Engineer: The target is bacterial ribosome-binding factor A.

Target sequence: MSRRSEMLGSTIQRELADFIMRELSDPRLPTIVSITRVKVTDDLEYADVYVTMMATEGQKVAGLNALKHSAGLMRTRLTKSLSLRQAPFIRFHHDEQLQKELSILDVLENLRREREATEASNAPPADDAVDAPAETQATTDAATPDAKP

Starting minibinder: SKEDEKMLGMIKRIDDFFDEFDELLEYLLNKPDAGSKENVKKARVMKKAAGLYIGGVSVYIELVKDPKSKEALKKLKEKIKKIYEKAEKFLKEN

Modelled complex:
Amino acid sequence: MSRRSEMLGSTIQRELADFIMRELSDPRLPTIVSITRVKVTDDLEYADVYVTMMATEGQKVAGLNALKHSAGLMRTRLTKSLSLRQAPFIRFHHDEQLQKELSILDVLENLRREREATEASNAPPADDAVDAPAETQATTDAATPDAKP
Amino acid sequence: SKEDEKMLGMIKRIDDFFDEFDELLEYLLNKPDAGSKENVKKARVMKKAAGLYIGGVSVYIELVKDPKSKEALKKLKEKIKKIYEKAEKFLKEN
Repeated sequence: MSRRSEMLGSTIQRELADFIMRELSDPRLPTIVSITRVKVTDDLEYADVYVTMMATEGQKVAGLNALKHSAGLMRTRLTKSLSLRQAPFIRFHHDEQLQKELSILDVLENLRREREATEASNAPPADDAVDAPAETQATTDAATPDAKP
Repeated sequence: SKEDEKMLGMIKRIDDFFDEFDELLEYLLNKPDAGSKENVKKARVMKKAAGLYIGGVSVYIELVKDPKSKEALKKLKEKIKKIYEKAEKFLKEN
């Protein structure tokens, strides 16, 4: 990779972060987009921009599509702000690096479930569930009528 | 402005996300088997995620002009940094 393409990649990363912050206005995708790296081809024709988002898979897909839809505007902005004869074409990708490990959403869900299970097993034996004999089907009915009057 | 309200809303959602993130990290780090290979791997994933958010928030702090949003982002960054450092300390010990 040439020094020129490396320097251009760093500059593009800063400019695109600014554009994304200022111009990504889709109200359905309110997440911080992190540009993890930019690779500019040696002929300076393409900039491959890798992004990540802390979001559900559906939100990530929608966010990536919003970025792709704006790629032409971003290229025009780069041409002007960097005084380039012609800025690289911008191609957006999900950064797949975290997919070699557990997804953060999966980790958080697993920890949630473990903590709930641990709290259930550590709960005092069923003083409140001793009302379980009072949990006969009639108890369910009794709990409701008192709320109505 | 609408832009500022939208930014503050985003900050609030991330702030709430990291409140729960921190609680789950505390649970993980205080488990009897926290040092197991599986749980060390989970802590590493959580540290990496916090680091990515610190990076993203840091960029937004530099670019946002509204003083309220900038201050909220700075507070959010400090919260995430504390979470990151907690996970990092654990990983250095394990």

Analyst: Every structure and binding outcome discussed here is computed, not measured.

Engineer: Evaluate a first step on the binder, with valine in place of Lys6, leucine in place of Met7 and serine in place of Tyr27: better, worse or equivalent?

Analyst: A worse binder, as predicted, so the starting design remains our reference. Binder Tyr27 lies against target Leu111, Glu114 and Arg115 and hydrogen-bonds to Thr118. Serine is probably too short to do this, but the variant has no reliable pose, and the other edits may contribute.

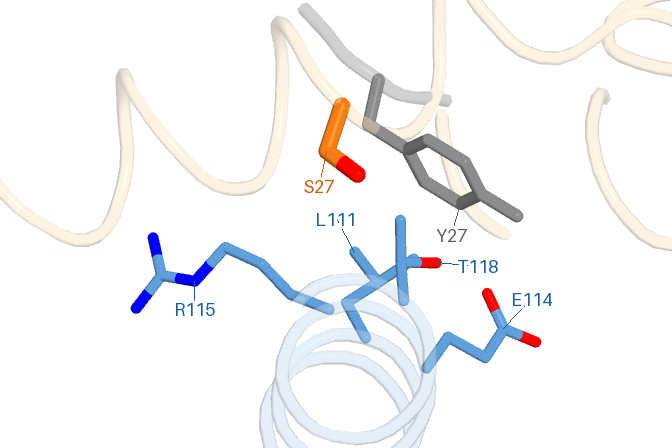
Serine (orange) in place of binder Tyr27 (gray), with target Leu111, Glu114, Arg115 and Thr118 (blue). Each close-up shows one of several predicted models, with close polar atoms joined by dashes; the text goes by what most predictions agree on, which may be fewer bonds.

Engineer: Would arginine in place of Lys6, methionine in place of Tyr53 and threonine in place of Gly56 make binding worse or better?

Analyst: Better, by prediction, and all three enter the reference. Binder Arg6 hydrogen-bonds to the backbone of target Arg22. Binder Met53 keeps target Met54 and adds Ile32, while the threonine offers a hydroxyl, absent in glycine, that bonds to target Ser34. Any of these could help.

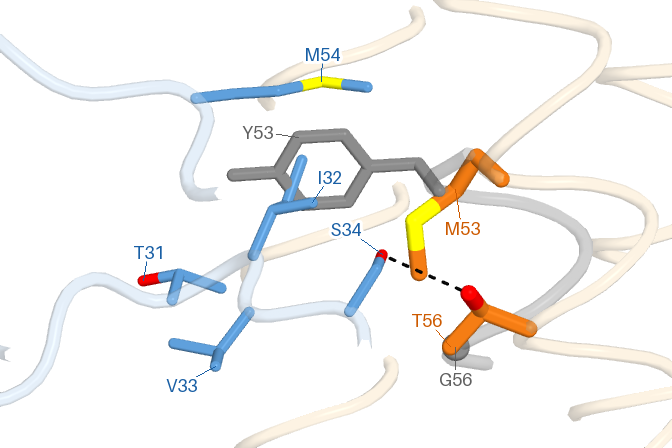
Methionine in place of Tyr53 and threonine in place of Gly56, with target Ile32, Ser34 and Met54.

Engineer: Do glycine in place of Glu20, arginine in place of Glu23, alanine in place of Tyr27 and phenylalanine in place of Leu52 compromise binding relative to the reference?

Analyst: Yes, predicted binding suffers greatly, and the reference stays. No dependable pose emerges. Plausible causes include removing binder Glu20's salt bridge to target Arg112, losing the tyrosine ring, and crowding target Ser34 and Leu98 with phenylalanine.

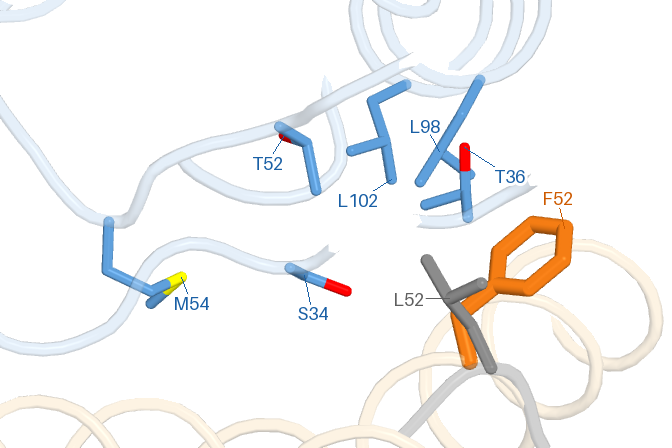
Phenylalanine in place of Leu52, with target Ser34, Met54 and Leu98.

Engineer: Do tryptophan in place of Tyr27, phenylalanine in place of Met46, leucine in place of Lys48 and methionine in place of Val59 impair binding?

Analyst: No, they improve modelled binding, and all are kept. Tryptophan covers target Leu111, Glu114 and Arg115 without tyrosine's hydrogen bond, and phenylalanine adds target Leu108. Leucine trades a salt bridge with target Glu101 for packing along Leu98, Glu101 and Leu102, while methionine reaches target Gln13. Together, broader nonpolar coverage seems to outweigh the lost polar bonds.

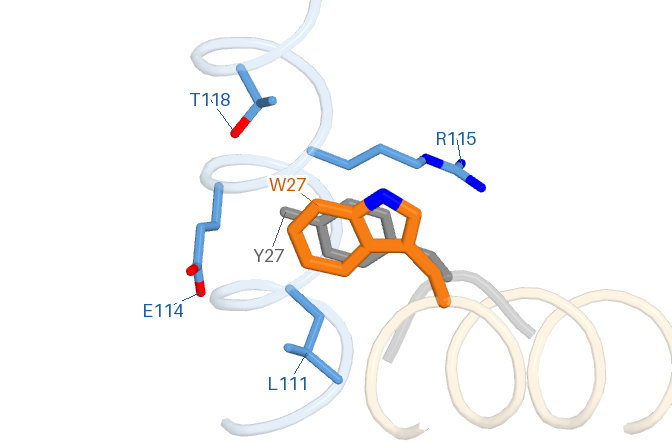
Tryptophan in place of Tyr27, with target Leu111, Glu114 and Arg115.

Engineer: Identify the impact of tyrosine in place of Trp27, alanine in place of Pro32 and leucine in place of Phe46.

Analyst: Computed binding strength decreases, so none is kept. Tyrosine retains tryptophan's partners and alanine touches target Pro149, but leucine loses target Ile104 and Leu111. Thinner coverage of that hydrophobic helix face may be the cost.

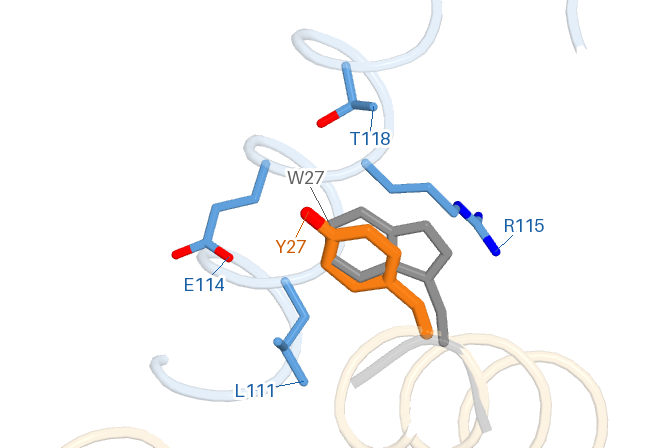
Tyrosine in place of Trp27, with target Leu111, Glu114 and Arg115.

Engineer: Would you expect valine in place of Leu52 and alanine in place of Met53 to loosen the binder's hold?

Analyst: No, the predicted hold tightens, and both join the reference. Valine meets target Met54 instead of Ser34, Thr52 and Leu98, while alanine only grazes target Ile32 and Met54. Binder Phe18 now reaches target Ile32, and binder Ala49 reaches target Met54, so smaller side chains may let their neighbours settle closer.

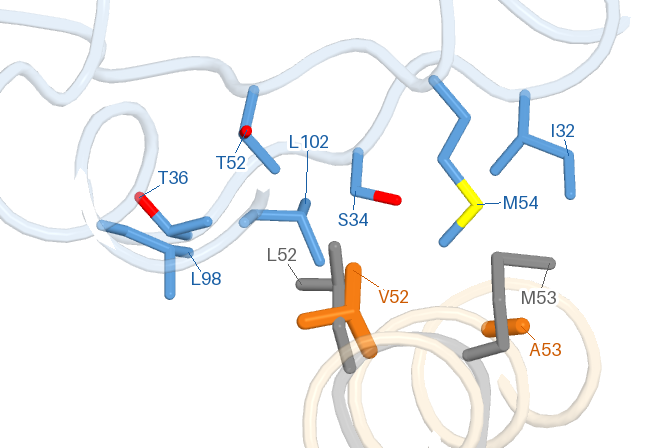
Valine in place of Leu52 and alanine in place of Met53, with target Ile32, Ser34 and Met54.

Engineer: Evaluate leucine in place of Met7, glutamine in place of Leu24 and tyrosine in place of Ala53: better, worse or equivalent?

Analyst: Far worse in the prediction, and they are dropped. Glutamine puts a polar amide against target Leu108 and Leu111 and loses Arg112. Tyrosine bonds to the backbone of target Met54, but binder Ala49 and Val52 lose that residue. Both misplaced polarity and crowding could hurt.

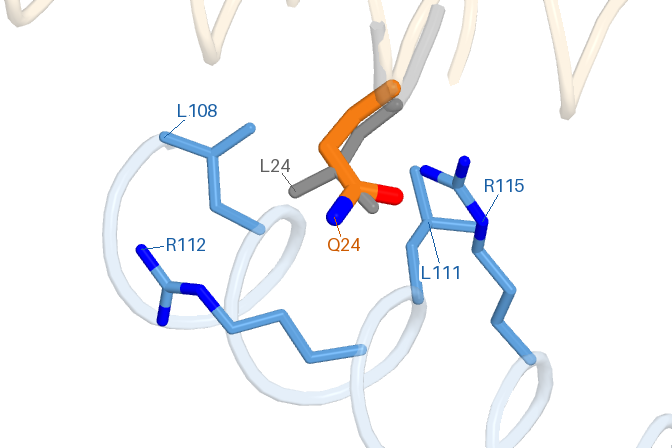
Glutamine in place of Leu24, with target Leu108, Leu111 and Arg112.

Engineer: Would leucine in place of Met7, tyrosine in place of Trp27 and leucine in place of Tyr60 make binding worse or better?

Analyst: Much worse, as modelled, so the reference stands. Both leucines still meet target Met21, and tyrosine adds a hydrogen bond to target Glu114. Binder Leu63 loses target Ala17 and binder Val64 loses target Met21, but these changes hardly explain so large a drop.

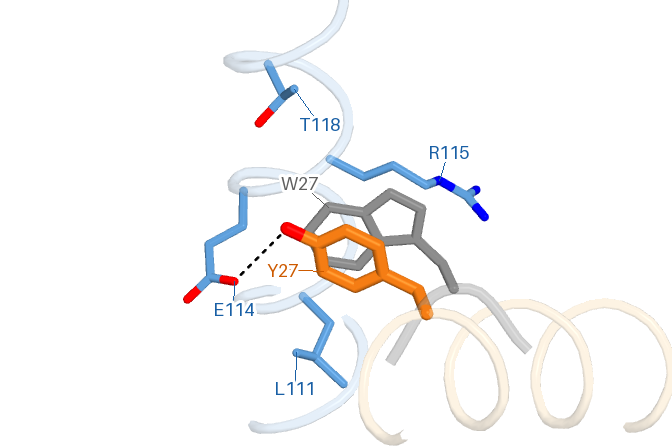
Tyrosine in place of Trp27, beside target Leu111, Glu114 and Arg115.

Engineer: Do tyrosine in place of Phe18, arginine in place of Lys42 and glutamine in place of Leu63 compromise binding?

Analyst: Yes, severely by prediction, and none carries forward. Binder Leu63 spans target Arg14, Ala17, Asp18 and Met21, whereas glutamine keeps only Asp18, suggesting that this patch prefers a nonpolar partner. The tyrosine stays on target Ile32, but the arginine loses a hydrogen bond to target Asn110, so the blame may be shared.

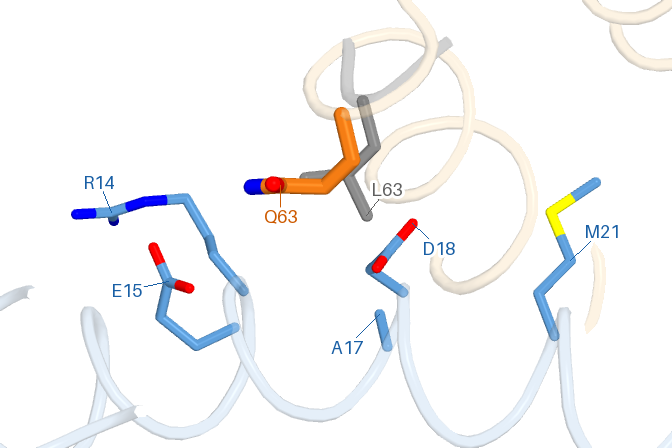
Glutamine in place of Leu63, with target Arg14, Ala17, Asp18 and Met21.

Engineer: Do leucine in place of Phe18, isoleucine in place of Phe21, glutamate in place of Trp27 and tryptophan in place of Leu63 impair binding?

Analyst: Yes, computed binding is badly impaired, and the reference is unchanged. The variant cannot be placed with confidence. Glutamate would replace a broad ring with a like charge beside target Glu114, and tryptophan might overfill the patch around target Ala17.

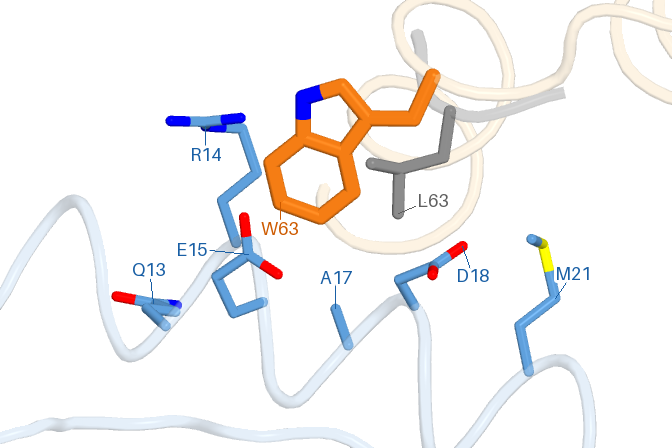
Tryptophan in place of Leu63, overlaid on the reference pose, with target Ala17, Asp18 and Met21.

Engineer: Identify the impact of lysine in place of Leu48, histidine in place of Ala53 and leucine in place of Tyr60.

Analyst: Predicted binding strength falls sharply, so these are discarded. Lysine regains the salt bridge to target Glu101 but gives up Leu98. Histidine meets target Met54 as binder Ala49 loses it, and leucine keeps target Met21 as binder Met7 loses it. Packing seems disturbed in several places.

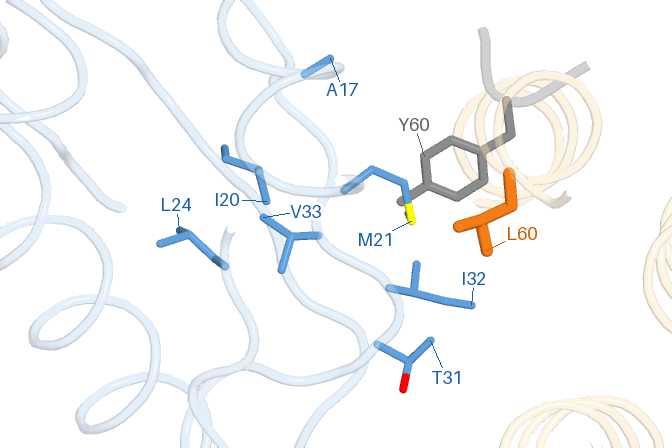
Leucine in place of Tyr60, with target Ala17, Met21 and Ile32.

Engineer: Would you expect tryptophan in place of Phe46, leucine in place of Val52, asparagine in place of Thr56 and leucine in place of Tyr60 to loosen the hold?

Analyst: Yes, the modelled hold loosens greatly, and we keep the reference. Without a trustworthy pose, the cause is uncertain. Tryptophan may be too bulky against target Ile104, Val107, Leu108 and Leu111, and asparagine may miss threonine's bond to target Ser34.

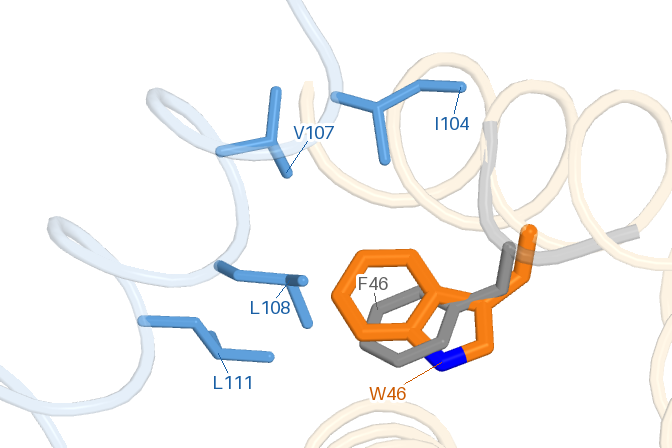
Tryptophan in place of Phe46, with target Ile104, Val107, Leu108 and Leu111.

Engineer: Evaluate isoleucine in place of Met7, tyrosine in place of Trp27 and methionine in place of Ala53: better, worse or equivalent?

Analyst: Worse by prediction, so none is adopted. Isoleucine loses target Met21. Tyrosine bonds to target Glu114, but binder Lys42 loses its salt bridge there. Methionine rests on target Ile32 and Met54 while binder Phe18 leaves Ile32, again suggesting that bulk at binder position 53 displaces neighbours.

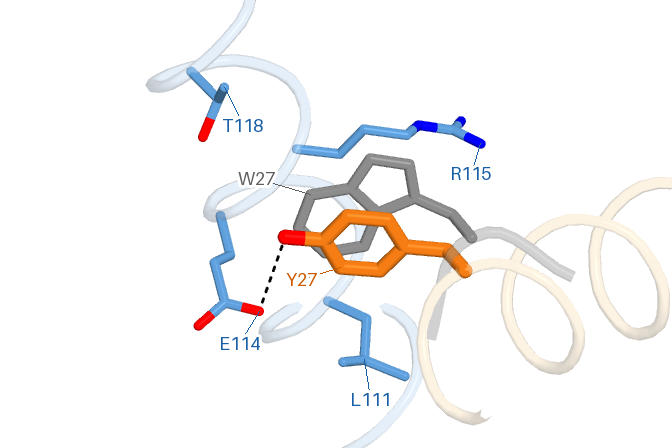
Tyrosine in place of Trp27, near target Leu111, Glu114 and Arg115.

Engineer: Would glycine in place of Glu20, tyrosine in place of Trp27, threonine in place of Val57 and leucine in place of Tyr60 make binding worse or better?

Analyst: Far worse, as computed, and the reference holds. There is no convincing pose to inspect. Glycine cannot pair with target Arg112 and may weaken the binder's first helix, though the edits at binder positions 27 and 60 also appear in earlier losing steps.

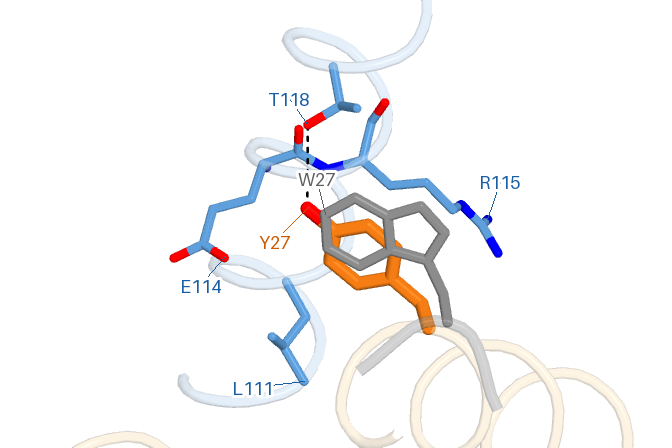
Tyrosine in place of Trp27, with target Leu111, Glu114, Arg115 and Thr118.

Engineer: Do tyrosine in place of Lys47 and leucine in place of Tyr60 compromise binding?

Analyst: Yes, the predicted loss is large, and both are dropped. Binder position 47 has no lasting target contact either way, so suspicion falls on Leu60, present in several poor variants but never tried alone. It adds target Ala17 and Asp18 to Met21, yet binder Ile14 loses target Thr31 and binder Leu48 loses target Leu98 and Leu102. The ring of Tyr60 may help seat the whole binder.

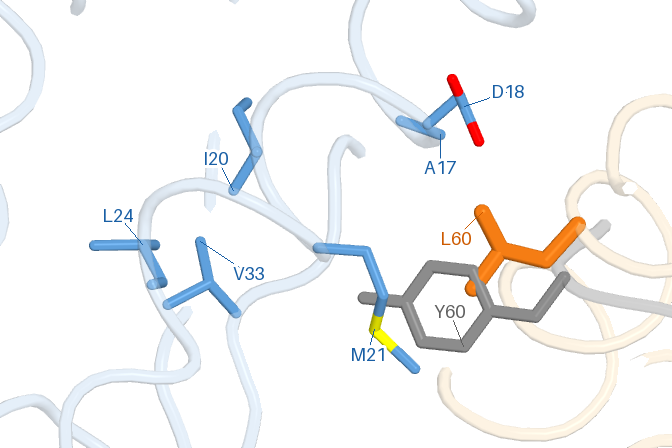
Leucine in place of Tyr60, with target Ala17, Asp18 and Met21.

Engineer: Do isoleucine in place of Phe21, serine in place of Asn30, lysine in place of Glu38 and serine in place of Ile83 impair binding?

Analyst: No, modelled binding improves, and this becomes the reference. Isoleucine keeps target Ile104 and adds Leu108, plausibly fitting those branched side chains more snugly. The other edits make no sustained target contact, but indirect effects cannot be excluded.

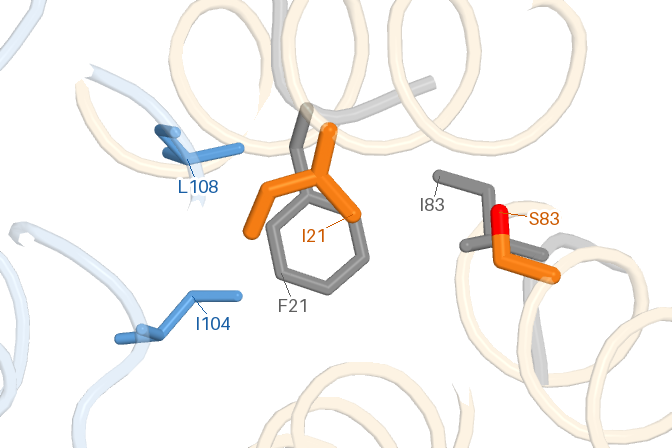
Isoleucine in place of Phe21 and serine in place of Ile83, with target Ile104 and Leu108.

Engineer: Identify the impact of methionine in place of Arg13, glutamine in place of Glu23, methionine in place of Leu28 and glutamate in place of Leu63.

Analyst: Expected binding strength drops steeply, so none is retained. Glutamate loses target Arg14 and Ala17 and sits near target Asp18, where like charges probably repel. Glutamine also gives up a salt bridge to target Arg115, while the methionines meet target Thr31 and Leu111.

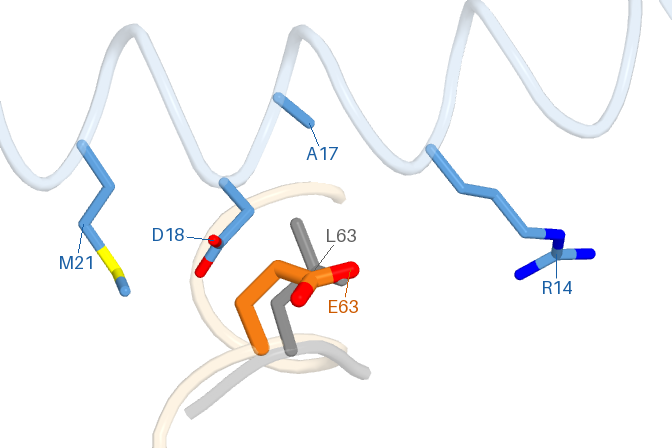
Glutamate in place of Leu63, with target Arg14, Ala17, Asp18 and Met21.

Engineer: Would you expect threonine in place of Glu23 and leucine in place of Val52 to loosen the hold?

Analyst: No, the predicted hold is about the same, and the reference stays. Threonine forfeits the salt bridge to target Arg115, and leucine meets target Leu102 instead of Met54. Both positions appear tolerant, unless the effects cancel.

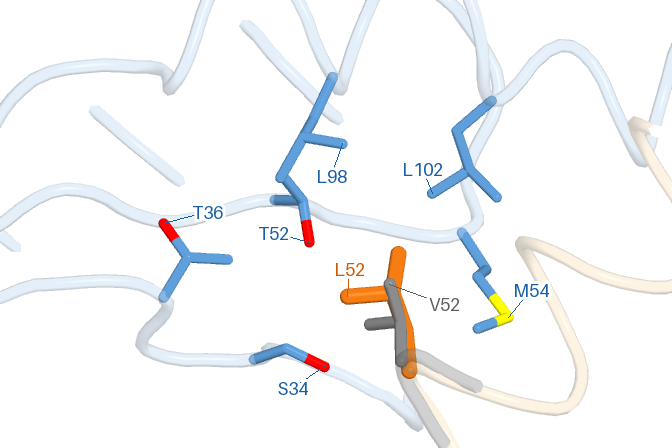
Leucine in place of Val52, with target Met54, Leu98 and Leu102.

Engineer: Which design is best overall?

Analyst: The one from step sixteen, predicted to bind far better than the start, with a confidently modelled interface: SKEDERMLGMIKRIDDFFDEIDELLEWLLSKPDAGSKKNVKKARVFKLAAGVAIGTVSMYIELVKDPKSKEALKKLKEKIKKSYEKAEKFLKEN

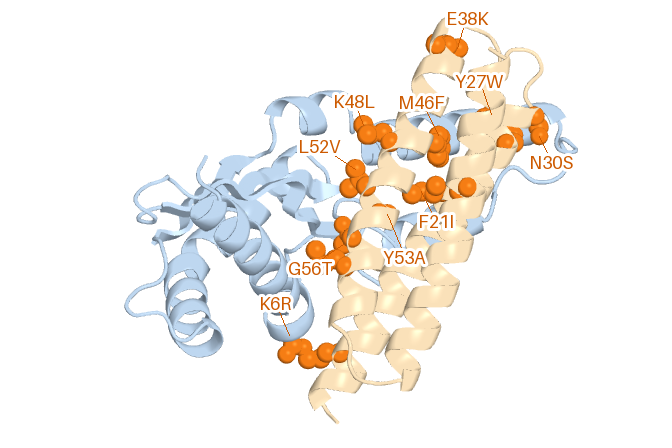
The final complex, with the target pale blue, the binder pale orange and side chains that differ from the start as orange spheres.

Engineer: What does this target want from a binder?

Analyst: The predictions favor broad nonpolar coverage, though grouped edits leave individual preferences uncertain. Along the target helix bearing Ile104, Val107, Leu108 and Leu111, they favor aliphatic binder Ile21, Leu24 and Val45 with aromatic Trp27 and Phe46. Binder Leu48 extends that coverage to target Leu98 and Leu102. At the edge, binder Glu20 pairs with target Arg112 and binder Lys42 with target Glu114, while binder Glu23's salt bridge looks dispensable.

Over target Ile32, Ser34 and Met54, they favor a close approach, with small binder Ala49 and Ala53, valine or leucine at 52, and a hydrogen bond from Thr56. Around target Met21, they favor binder Met7, aromatic Tyr60 and nonpolar Leu63.

Variants fare worse in the predictions when the binder carries glycine at 20, glutamine at 24, no ring at 27, leucine at 60, a polar or oversized side chain at 63, or renewed bulk at 53.